Designing a minibinder against shikimate kinase from Cytophagales

This site on shikimate kinase from Cytophagales mixes greasy side chains with charged ones, mostly on helices. A binder has to cover the nonpolar surface without stranding the charges beside it, which give up water when buried. The starting point is a helical minibinder of 64 residues. All structures and outcomes here come from computation, and none has been measured in an experiment.

Target sequence: MEFSRLIYLIGLPGSGKSSVGKVLSSKLDCDFIDLDEWIEKNEKTSIKEIFAVKGENYFRDLETHALEILSDKFVTGTVISTGGGTPCYNDNIRLLKSTGLLVYLKTDIDVLVKRIESNLTEKDNRPLFNAVDIESKYKALLRDRSSYYENAHLIVDTGRLTEIEIADLILSEIRQ

Starting binder: MFAEAVDALYSGDMPAFRRHLAELQEIARRGGIREENDQRSLEILATLARQDNPEAYLDRILFS

Here is the predicted structure of the unmutated complex.
């Protein structure tokens, strides 16, 4: 049987959604879509600019519209990595669960903080970044979003697993 | 430089946030903010002041 399923990856920013998604799609011999990149290509501008000019609600509506297009347009056998907020707005959690396999990549906050801090090479907004308590911000995001993430069909504690091991775990669940 | 404004934003004290932003903008007009990254951070704060949900925009900036 040919693989004909949508797989959505959700989780906090930095949890490895795109890197795991690319490995998984390669193992399944199917397409990979990063939802944020798809939106930016479709709108021909950055999401930062969309927020600045049109605001959050406009972006969240674009996000829902993108999910509707991708799930309706005969997109079979595709892995989609989502933005950190994607499942949390416009009842998107229901659309995601009804159109594909929803997978939460659950990564400990201390790991996420280390990842974002280690990627501080040259950020335009570094003075502003330094003014924010990143750990507290991640804790707040998780507090607000965990009920949506925990609704996934599959929850993967990424722990010490490599991207390949995570992809293999997801693949074994698909084949059951 | 930016800590008071960020603290006011996170506490939901928008009058204090706007006051701190205005102080920073006055310093900038007088040439007191010369580093390129500081200038960019100030532009982001000004954008935040125009948002219906400033925290959501800040999150997008920080995590993208």
């Amino acid at each position: 049987m040919e693989f004909s399923r949508l797989i959505y990856l959700i989780g906090l920013p930095g949890s490895g959604k795109s890197s795991v998604g690319k490995v998984l799609s390669s193992k399944l011999d199917c397409d990979f879509i990063d939802l944020d990149e798809w939106i930016e290509k479709n709108e021909k501008t950055s999401i930062k600019e969309i927020f600045a000019v049109k605001g959050e609600n406009y972006f969240r509506d674009l996000e829902t519209h993108a999910l509707e297009i991708l799930s309706d347009k005969f997109v079979t056998g595709t892995v989609i990595s989502t933005g950190g907020g994607t499942p949390c707005y416009n009842d998107n959690i229901r659309l995601l669960k009804s159109t594909g396999l929803l997978v939460y990549l659950k990564t400990d906050i201390d790991v996420l903080v280390k990842r974002i801090e280690s990627n501080l090479t040259e950020k335009d907004n570094r003075p502003l970044f330094n003014a924010v308590d990143i750990e507290s911000k991640y804790k707040a995001l998780l507090r607000d979003r965990s009920s949506y993430y925990e609704n996934a069909h599959l929850i993967v504690d990424t722990g010490r697993l490599t991207e390949i091991e995570i992809a293999d775990l997801i693949l074994s669940e698909i084949r059951q | 430089m930016f800590a008071e404004a960020v603290d006011a934003l996170y506490s939901g004290d928008m009058p204090a946030f706007r006051r701190h932003l205005a102080e920073l903008q006055e310093i900038a007009r007088r040439g007191g903010i010369r580093e390129e990254n500081d200038q960019r951070s100030l532009e982001i704060l000004a954008t935040l002041a125009r948002q219906d949900n400033p925290e959501a925009y800040l999150d997008r900036i920080l995590f993208s």

Each mutant is made from the running best and compared with it. All mutations are in the binder.

What does N37R/F63R do to the starting design? Prediction: it binds far worse and is dropped. Binder Asn37 in helix 3 originally rests on target Pro127, while Phe63 in helix 4 nestles among target Pro13, Ile116, Lys137, Tyr138 and Leu141. The mutant has no reliable pose. A charge probably suits that largely nonpolar pocket poorly, though neither arginine is tested alone.

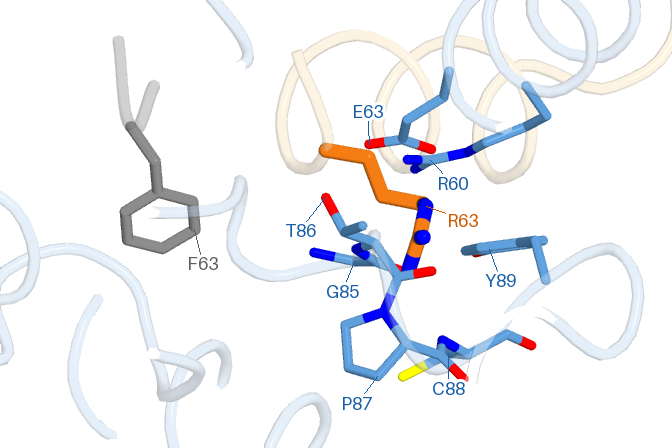
F63R overlaid on the earlier pose near target Arg60, Glu63 and Tyr89, with the old side chain gray, the new one orange and target residues blue. These views use one predicted model apiece and draw its polar contacts as dashes; the discussion ignores those that don't recur across predictions.

How does A3K/I61V fare? Prediction: it is a better binder and becomes the running best. Position 3 in helix 1 only grazes target Ala131, before and after. In helix 4, the smaller Val61 gives up isoleucine's contact with target Lys48 but still touches target Asn125 and hydrogen bonds to it through the backbone. These contacts do not explain the gain.

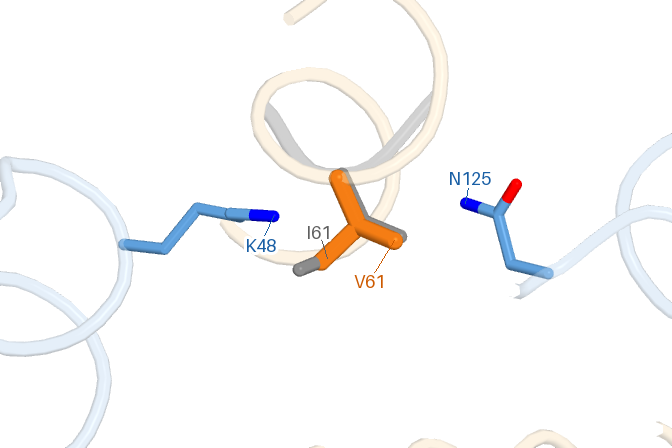
I61V beside target Lys48 and Asn125.

What follows from L58I/R60K in helix 4? Prediction: binding is far worse, so both are discarded. Binder Leu58 had leaned on target Leu128, and binder Arg60 had formed a salt bridge with target Asp36 while lying against Ile47, Lys48, Phe51 and Phe59. No trustworthy pose remains. Both swaps preserve chemical class, so shape may matter at either position.

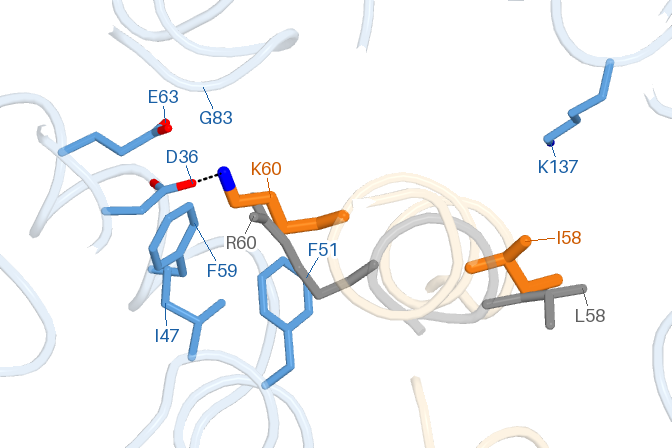
R60K and L58I, with target residues including Asp36, Ile47 and Phe51.

What is the effect of Y10A/S64T? Prediction: the mutant binds worse and is set aside. Binder Tyr10 in helix 1 covers target Val132 and Lys137, and the terminal Ser64 brushes target Lys48 and Lys123. Neither replacement keeps a steady contact. Removing the broad aromatic ring is the likelier cost, although the mutations are not separated.

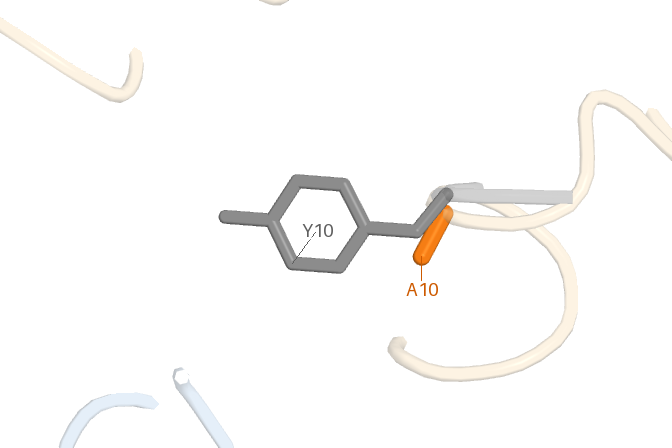
Y10A with the old binder overlaid on the new pose, and no target residue close enough to draw.

How does S41T in helix 3 compare? Prediction: binding is about the same, and the running best stands. Serine touches target Leu128 and hydrogen bonds to its backbone. Threonine, with an extra methyl group, loses that bond but touches both Pro127 and Leu128. Binder Leu62 also replaces Leu45 against target Leu128, so gains and losses may cancel.

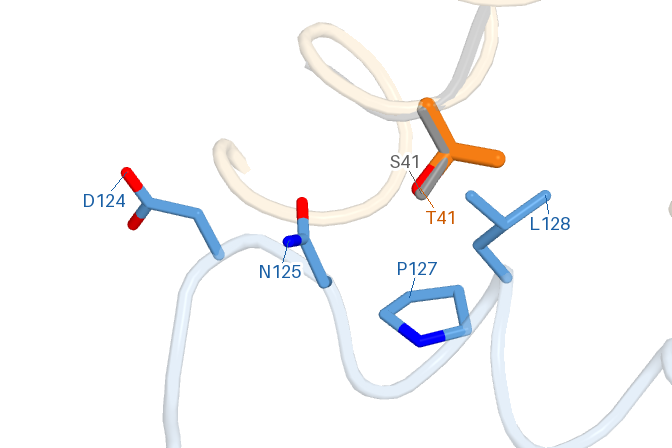
S41T near target Asp124, Asn125, Pro127 and Leu128.

What about N37Q? Prediction: it binds about as well and is not adopted. The binder's amide side chain grows by one carbon and still rests on target Pro127, which suggests some tolerance for length here.

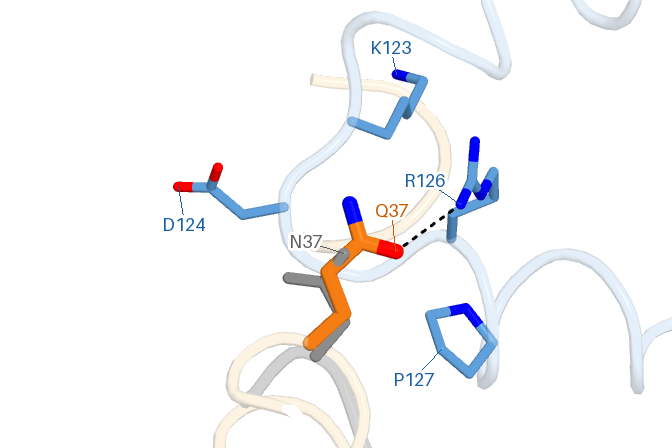
N37Q near target Lys123, Asp124, Arg126 and Pro127.

What happens with Q51M, in the loop before helix 4? Prediction: this is a poorer binder, and Gln51 stays. The binder's glutamine hydrogen bonds to the backbone of target Ala52. Methionine lies against target Phe51 and Ala52 but cannot donate that bond. The added nonpolar contact apparently fails to repay the loss.

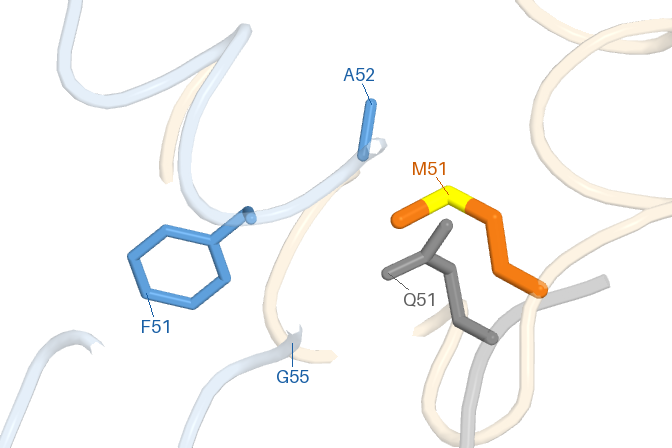
Q51M beside target Phe51, Ala52 and Gly55.

How does A56L in helix 4 fare? Prediction: it binds worse and is rejected. Both alanine and leucine contact target Glu56. A larger greasy group may crowd that carboxylate or screen it from water while offering it no polar partner.

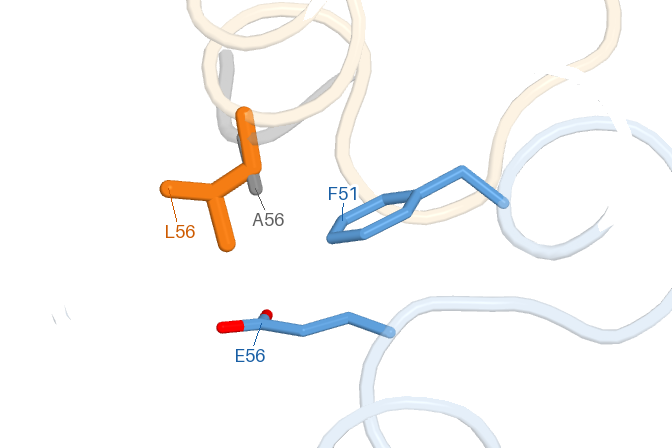
A56L beside target Phe51 and Glu56.

What does L48A/R60Q do? Prediction: it binds better, and both mutations enter the running best. Binder position 48 in helix 3 has no lasting target contact either way. Binder Gln60 keeps touching target Ile47 and Phe51 but gives up the salt bridge to Asp36 and the contacts with Lys48 and Phe59. It also removes a positive charge from beside the target's own Arg60. Relief of that repulsion may outweigh the lost bridge, though L48A could contribute too.

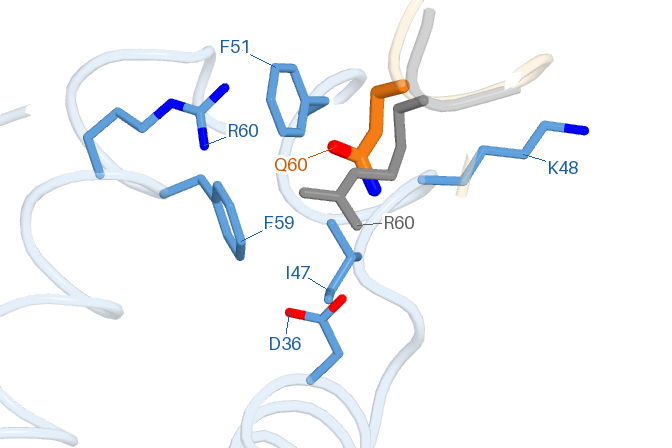
R60Q among target Asp36, Ile47, Lys48, Phe51, Phe59 and Arg60.

What comes of L45M/D59W? Prediction: a far poorer binder results, and it is dropped. Position 45 in helix 3 contacts target Leu128 before and after. In helix 4, Trp59 trades aspartate's salt bridge with target Lys137 for contact with Lys137, Tyr138 and Leu141, while binder Phe63 loses touch with Lys137. The bulky ring may intrude on the pocket Phe63 uses, besides removing a charge partner.

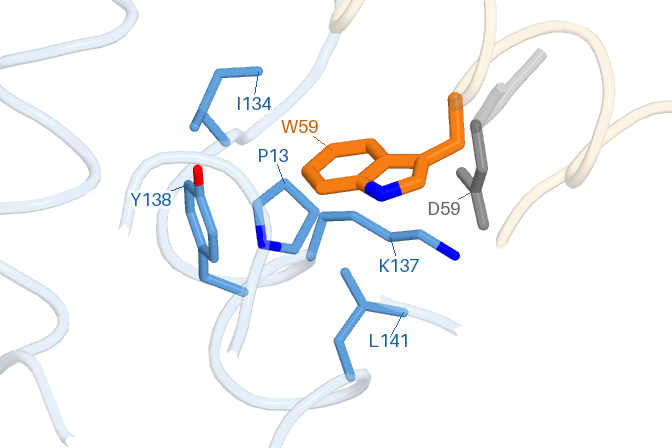
D59W near target Pro13, Ile134, Lys137, Tyr138 and Leu141.

How does Y57F/D59L in helix 4 compare? Prediction: it binds worse and is not kept. Without the hydroxyl, binder Phe57 still meets target Lys48, Phe51 and Ala52. Leu59 reaches target Leu141, but the salt bridges to target Lys137 from both Asp59 and Glu55 disappear. Together with the tryptophan mutant, this suggests that an acid suits position 59 better than a hydrophobic group.

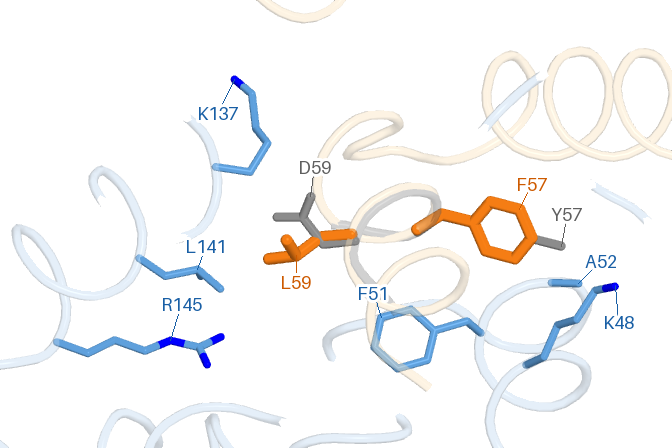
Y57F and D59L, with target residues including Phe51, Ala52, Lys137 and Leu141.

What is the result of K3T/Q51N? Prediction: binding is essentially unchanged, as is the running best. Thr3, like lysine, only skims target Ala131. The shorter Asn51 hydrogen bonds to the backbone of target Phe51 instead of Ala52. Set beside the methionine result, this suggests that the binder's loop needs a backbone hydrogen bond, with either partner serving.

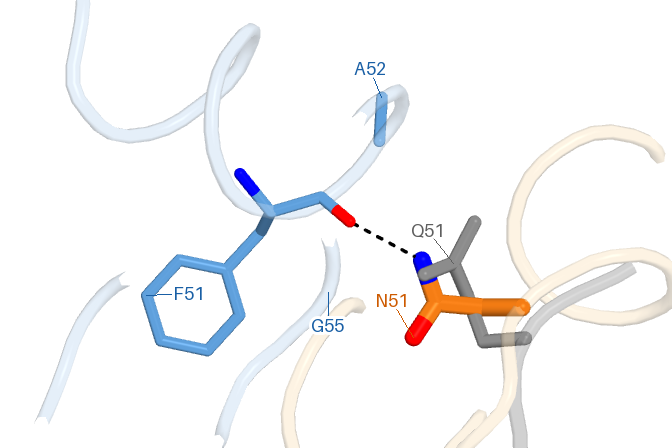
Q51N beside target Phe51, Ala52 and Gly55.

What about K3W/A56Y? Prediction: the mutant binds far worse and is discarded. Trp3 makes fuller contact with target Ala131 than lysine does, and Tyr56 sits against target Glu56 in place of alanine. Crowding at binder position 56 would fit the leucine result, but the tryptophan may share the blame.

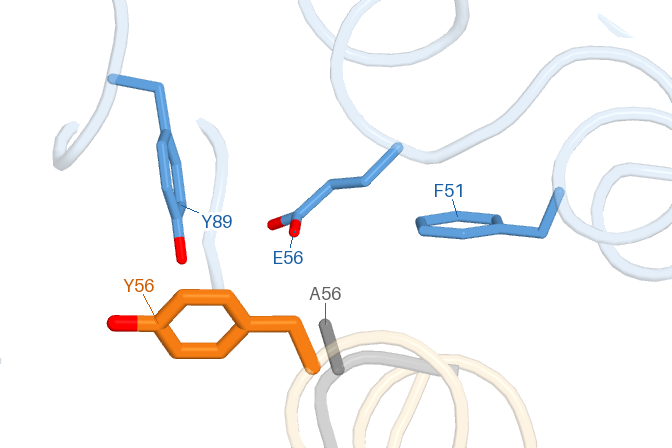
A56Y near target Phe51, Glu56 and Tyr89.

What does S41T do with Ala48 and Gln60 in the binder? Prediction: it is a better binder and becomes the running best. Threonine again exchanges serine's hydrogen bond to the target Leu128 backbone for added contact with Pro127. This time binder Val61 gains contact with target Leu128, Leu62 with Val132 and Asp59 with Lys137, while Phe2 and Ile44 leave Leu128. Helix 4 may seat more snugly. A mutation's value evidently can depend on the rest of the sequence.

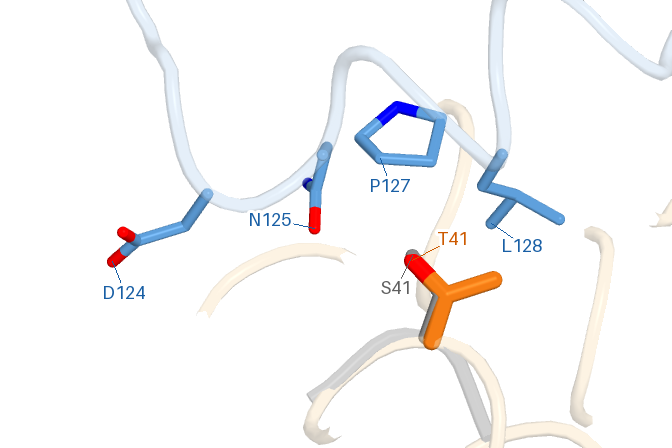
S41T near target Asp124, Asn125, Pro127 and Leu128.

How does N37V/Q60M fare? Prediction: it binds about equally well and is not carried forward. Binder Val37 keeps target Pro127 but loses asparagine's contact with Asp124 and hydrogen bond to the Lys123 backbone. Binder Arg40 also loses its salt bridge to target Asp124. Met60 adds target Lys48 to its contacts with Ile47 and Phe51, so the changes may offset each other.

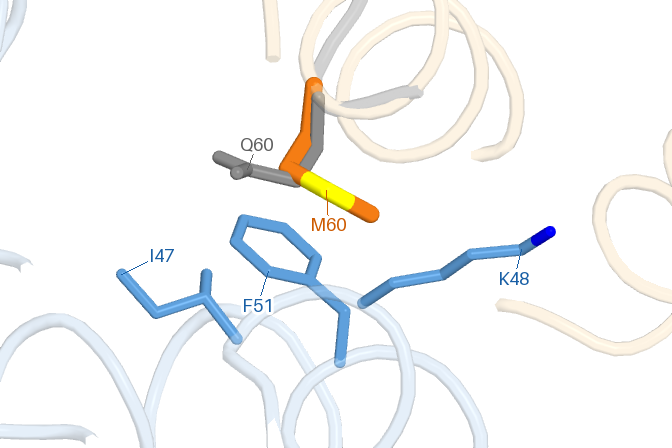
Q60M beside target Ile47, Lys48 and Phe51.

What happens with E55I/Q60L in helix 4? Prediction: binding is far worse, and neither is retained. Binder Glu55 had paired with target Lys137, and Gln60 had rested on target Ile47 and Phe51. The mutant cannot be placed with confidence. Since methionine appears tolerated at position 60, the lost acid or leucine's branched shape is a likelier cause than hydrophobicity at that position.

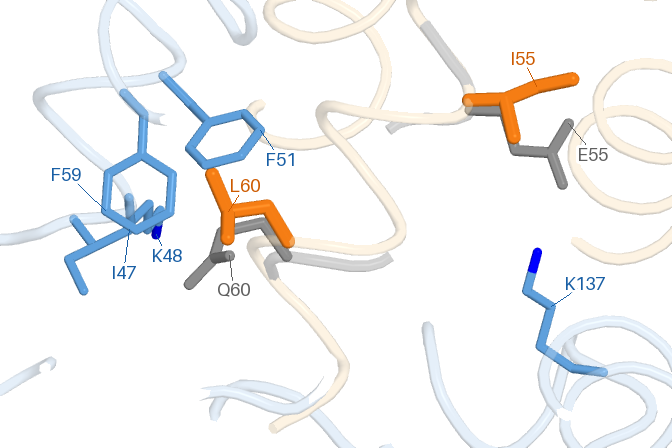
Q60L and E55I overlaid on the earlier pose, with target Ile47, Lys48, Phe51, Phe59 and Lys137.

What does T41N do? Prediction: it is a poorer binder, so threonine stays. Asparagine keeps threonine's contacts with target Pro127 and Leu128, reaches Asn125, and hydrogen bonds to the backbones of Asp124 and Leu128. However, binder Leu58 leaves target Leu128, and Arg40 and Asp59 sit less closely against their partners. The new bonds may come at the expense of the wider fit.

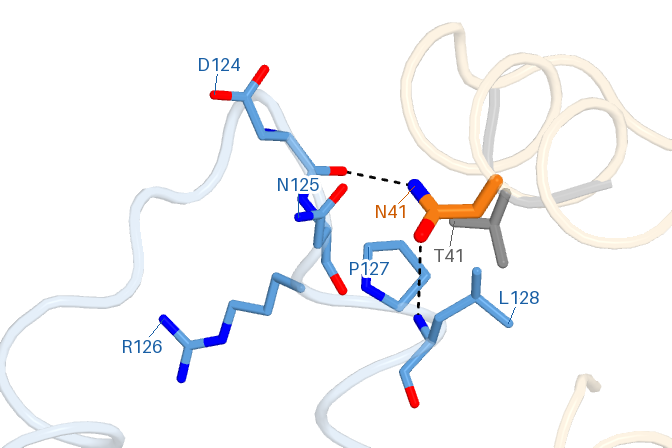
T41N beside target residues Asp124 through Leu128.

How does D7N/L58K compare? Prediction: it binds far worse and is dropped. Binder Asp7 in helix 1 had hardly reached target Ala131, whereas Leu58 had lain against target Leu128. No dependable pose emerges. Losing a nonpolar partner for Leu128 is the more plausible cause, though the isoleucine mutant hints that shape matters too.

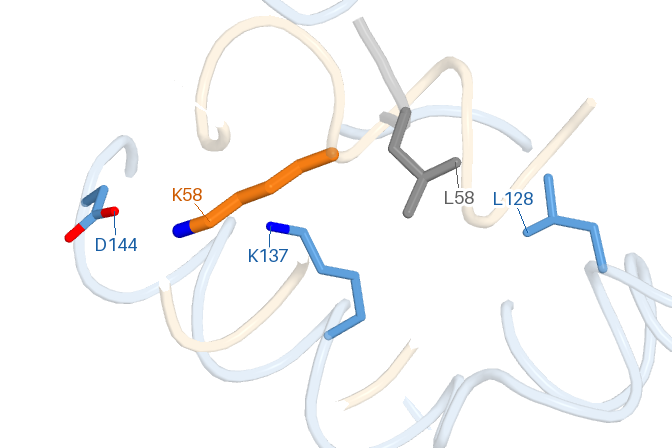
L58K overlaid on the earlier pose, with target Leu128, Lys137 and Asp144.

The best design overall carries A3K/S41T/L48A/R60Q/I61V. It is predicted to bind far better than the start, and its interface is modelled with confidence.

Final binder: MFKEAVDALYSGDMPAFRRHLAELQEIARRGGIREENDQRTLEILATAARQDNPEAYLDQVLFS

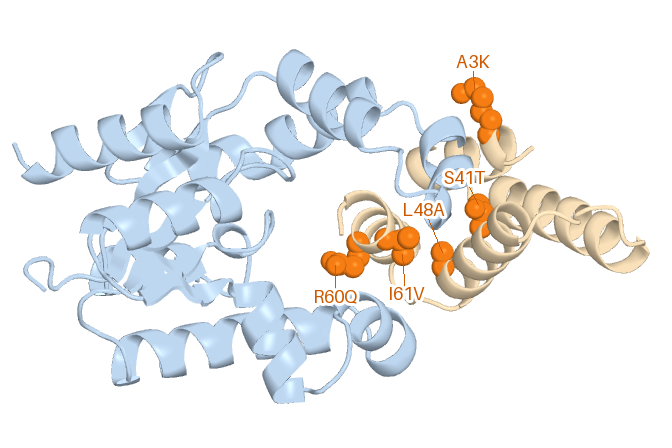
The whole final complex, with the target pale blue, the binder pale orange and side chains that differ from the start as orange spheres.

The predictions favor an interface carried mainly by the binder's helix 4. Phe63 fills the pocket around target Ile116, Tyr138 and Leu141. Leu58, Val61 and Leu62 cover target Leu128, aided by a compact Thr41 from helix 3. Aromatic Tyr57 meets target Phe51 and Ala52, and Tyr10 from helix 1 covers target Val132 and Lys137.

Around this core, the predictions favor acids at binder positions 55 and 59 for target Lys137, an amide at 51 to bond with the target backbone, a small residue at 56, and a neutral, unbranched side chain such as glutamine at 60. Position 37 accepts several neutral residues. The changes to avoid are charge at 58 or 63, bulk at 56, and trading the acids or the loop's hydrogen bond for greasy contact. Many of these preferences rest on paired mutations, so the evidence is most direct at positions 41, 51 and 56.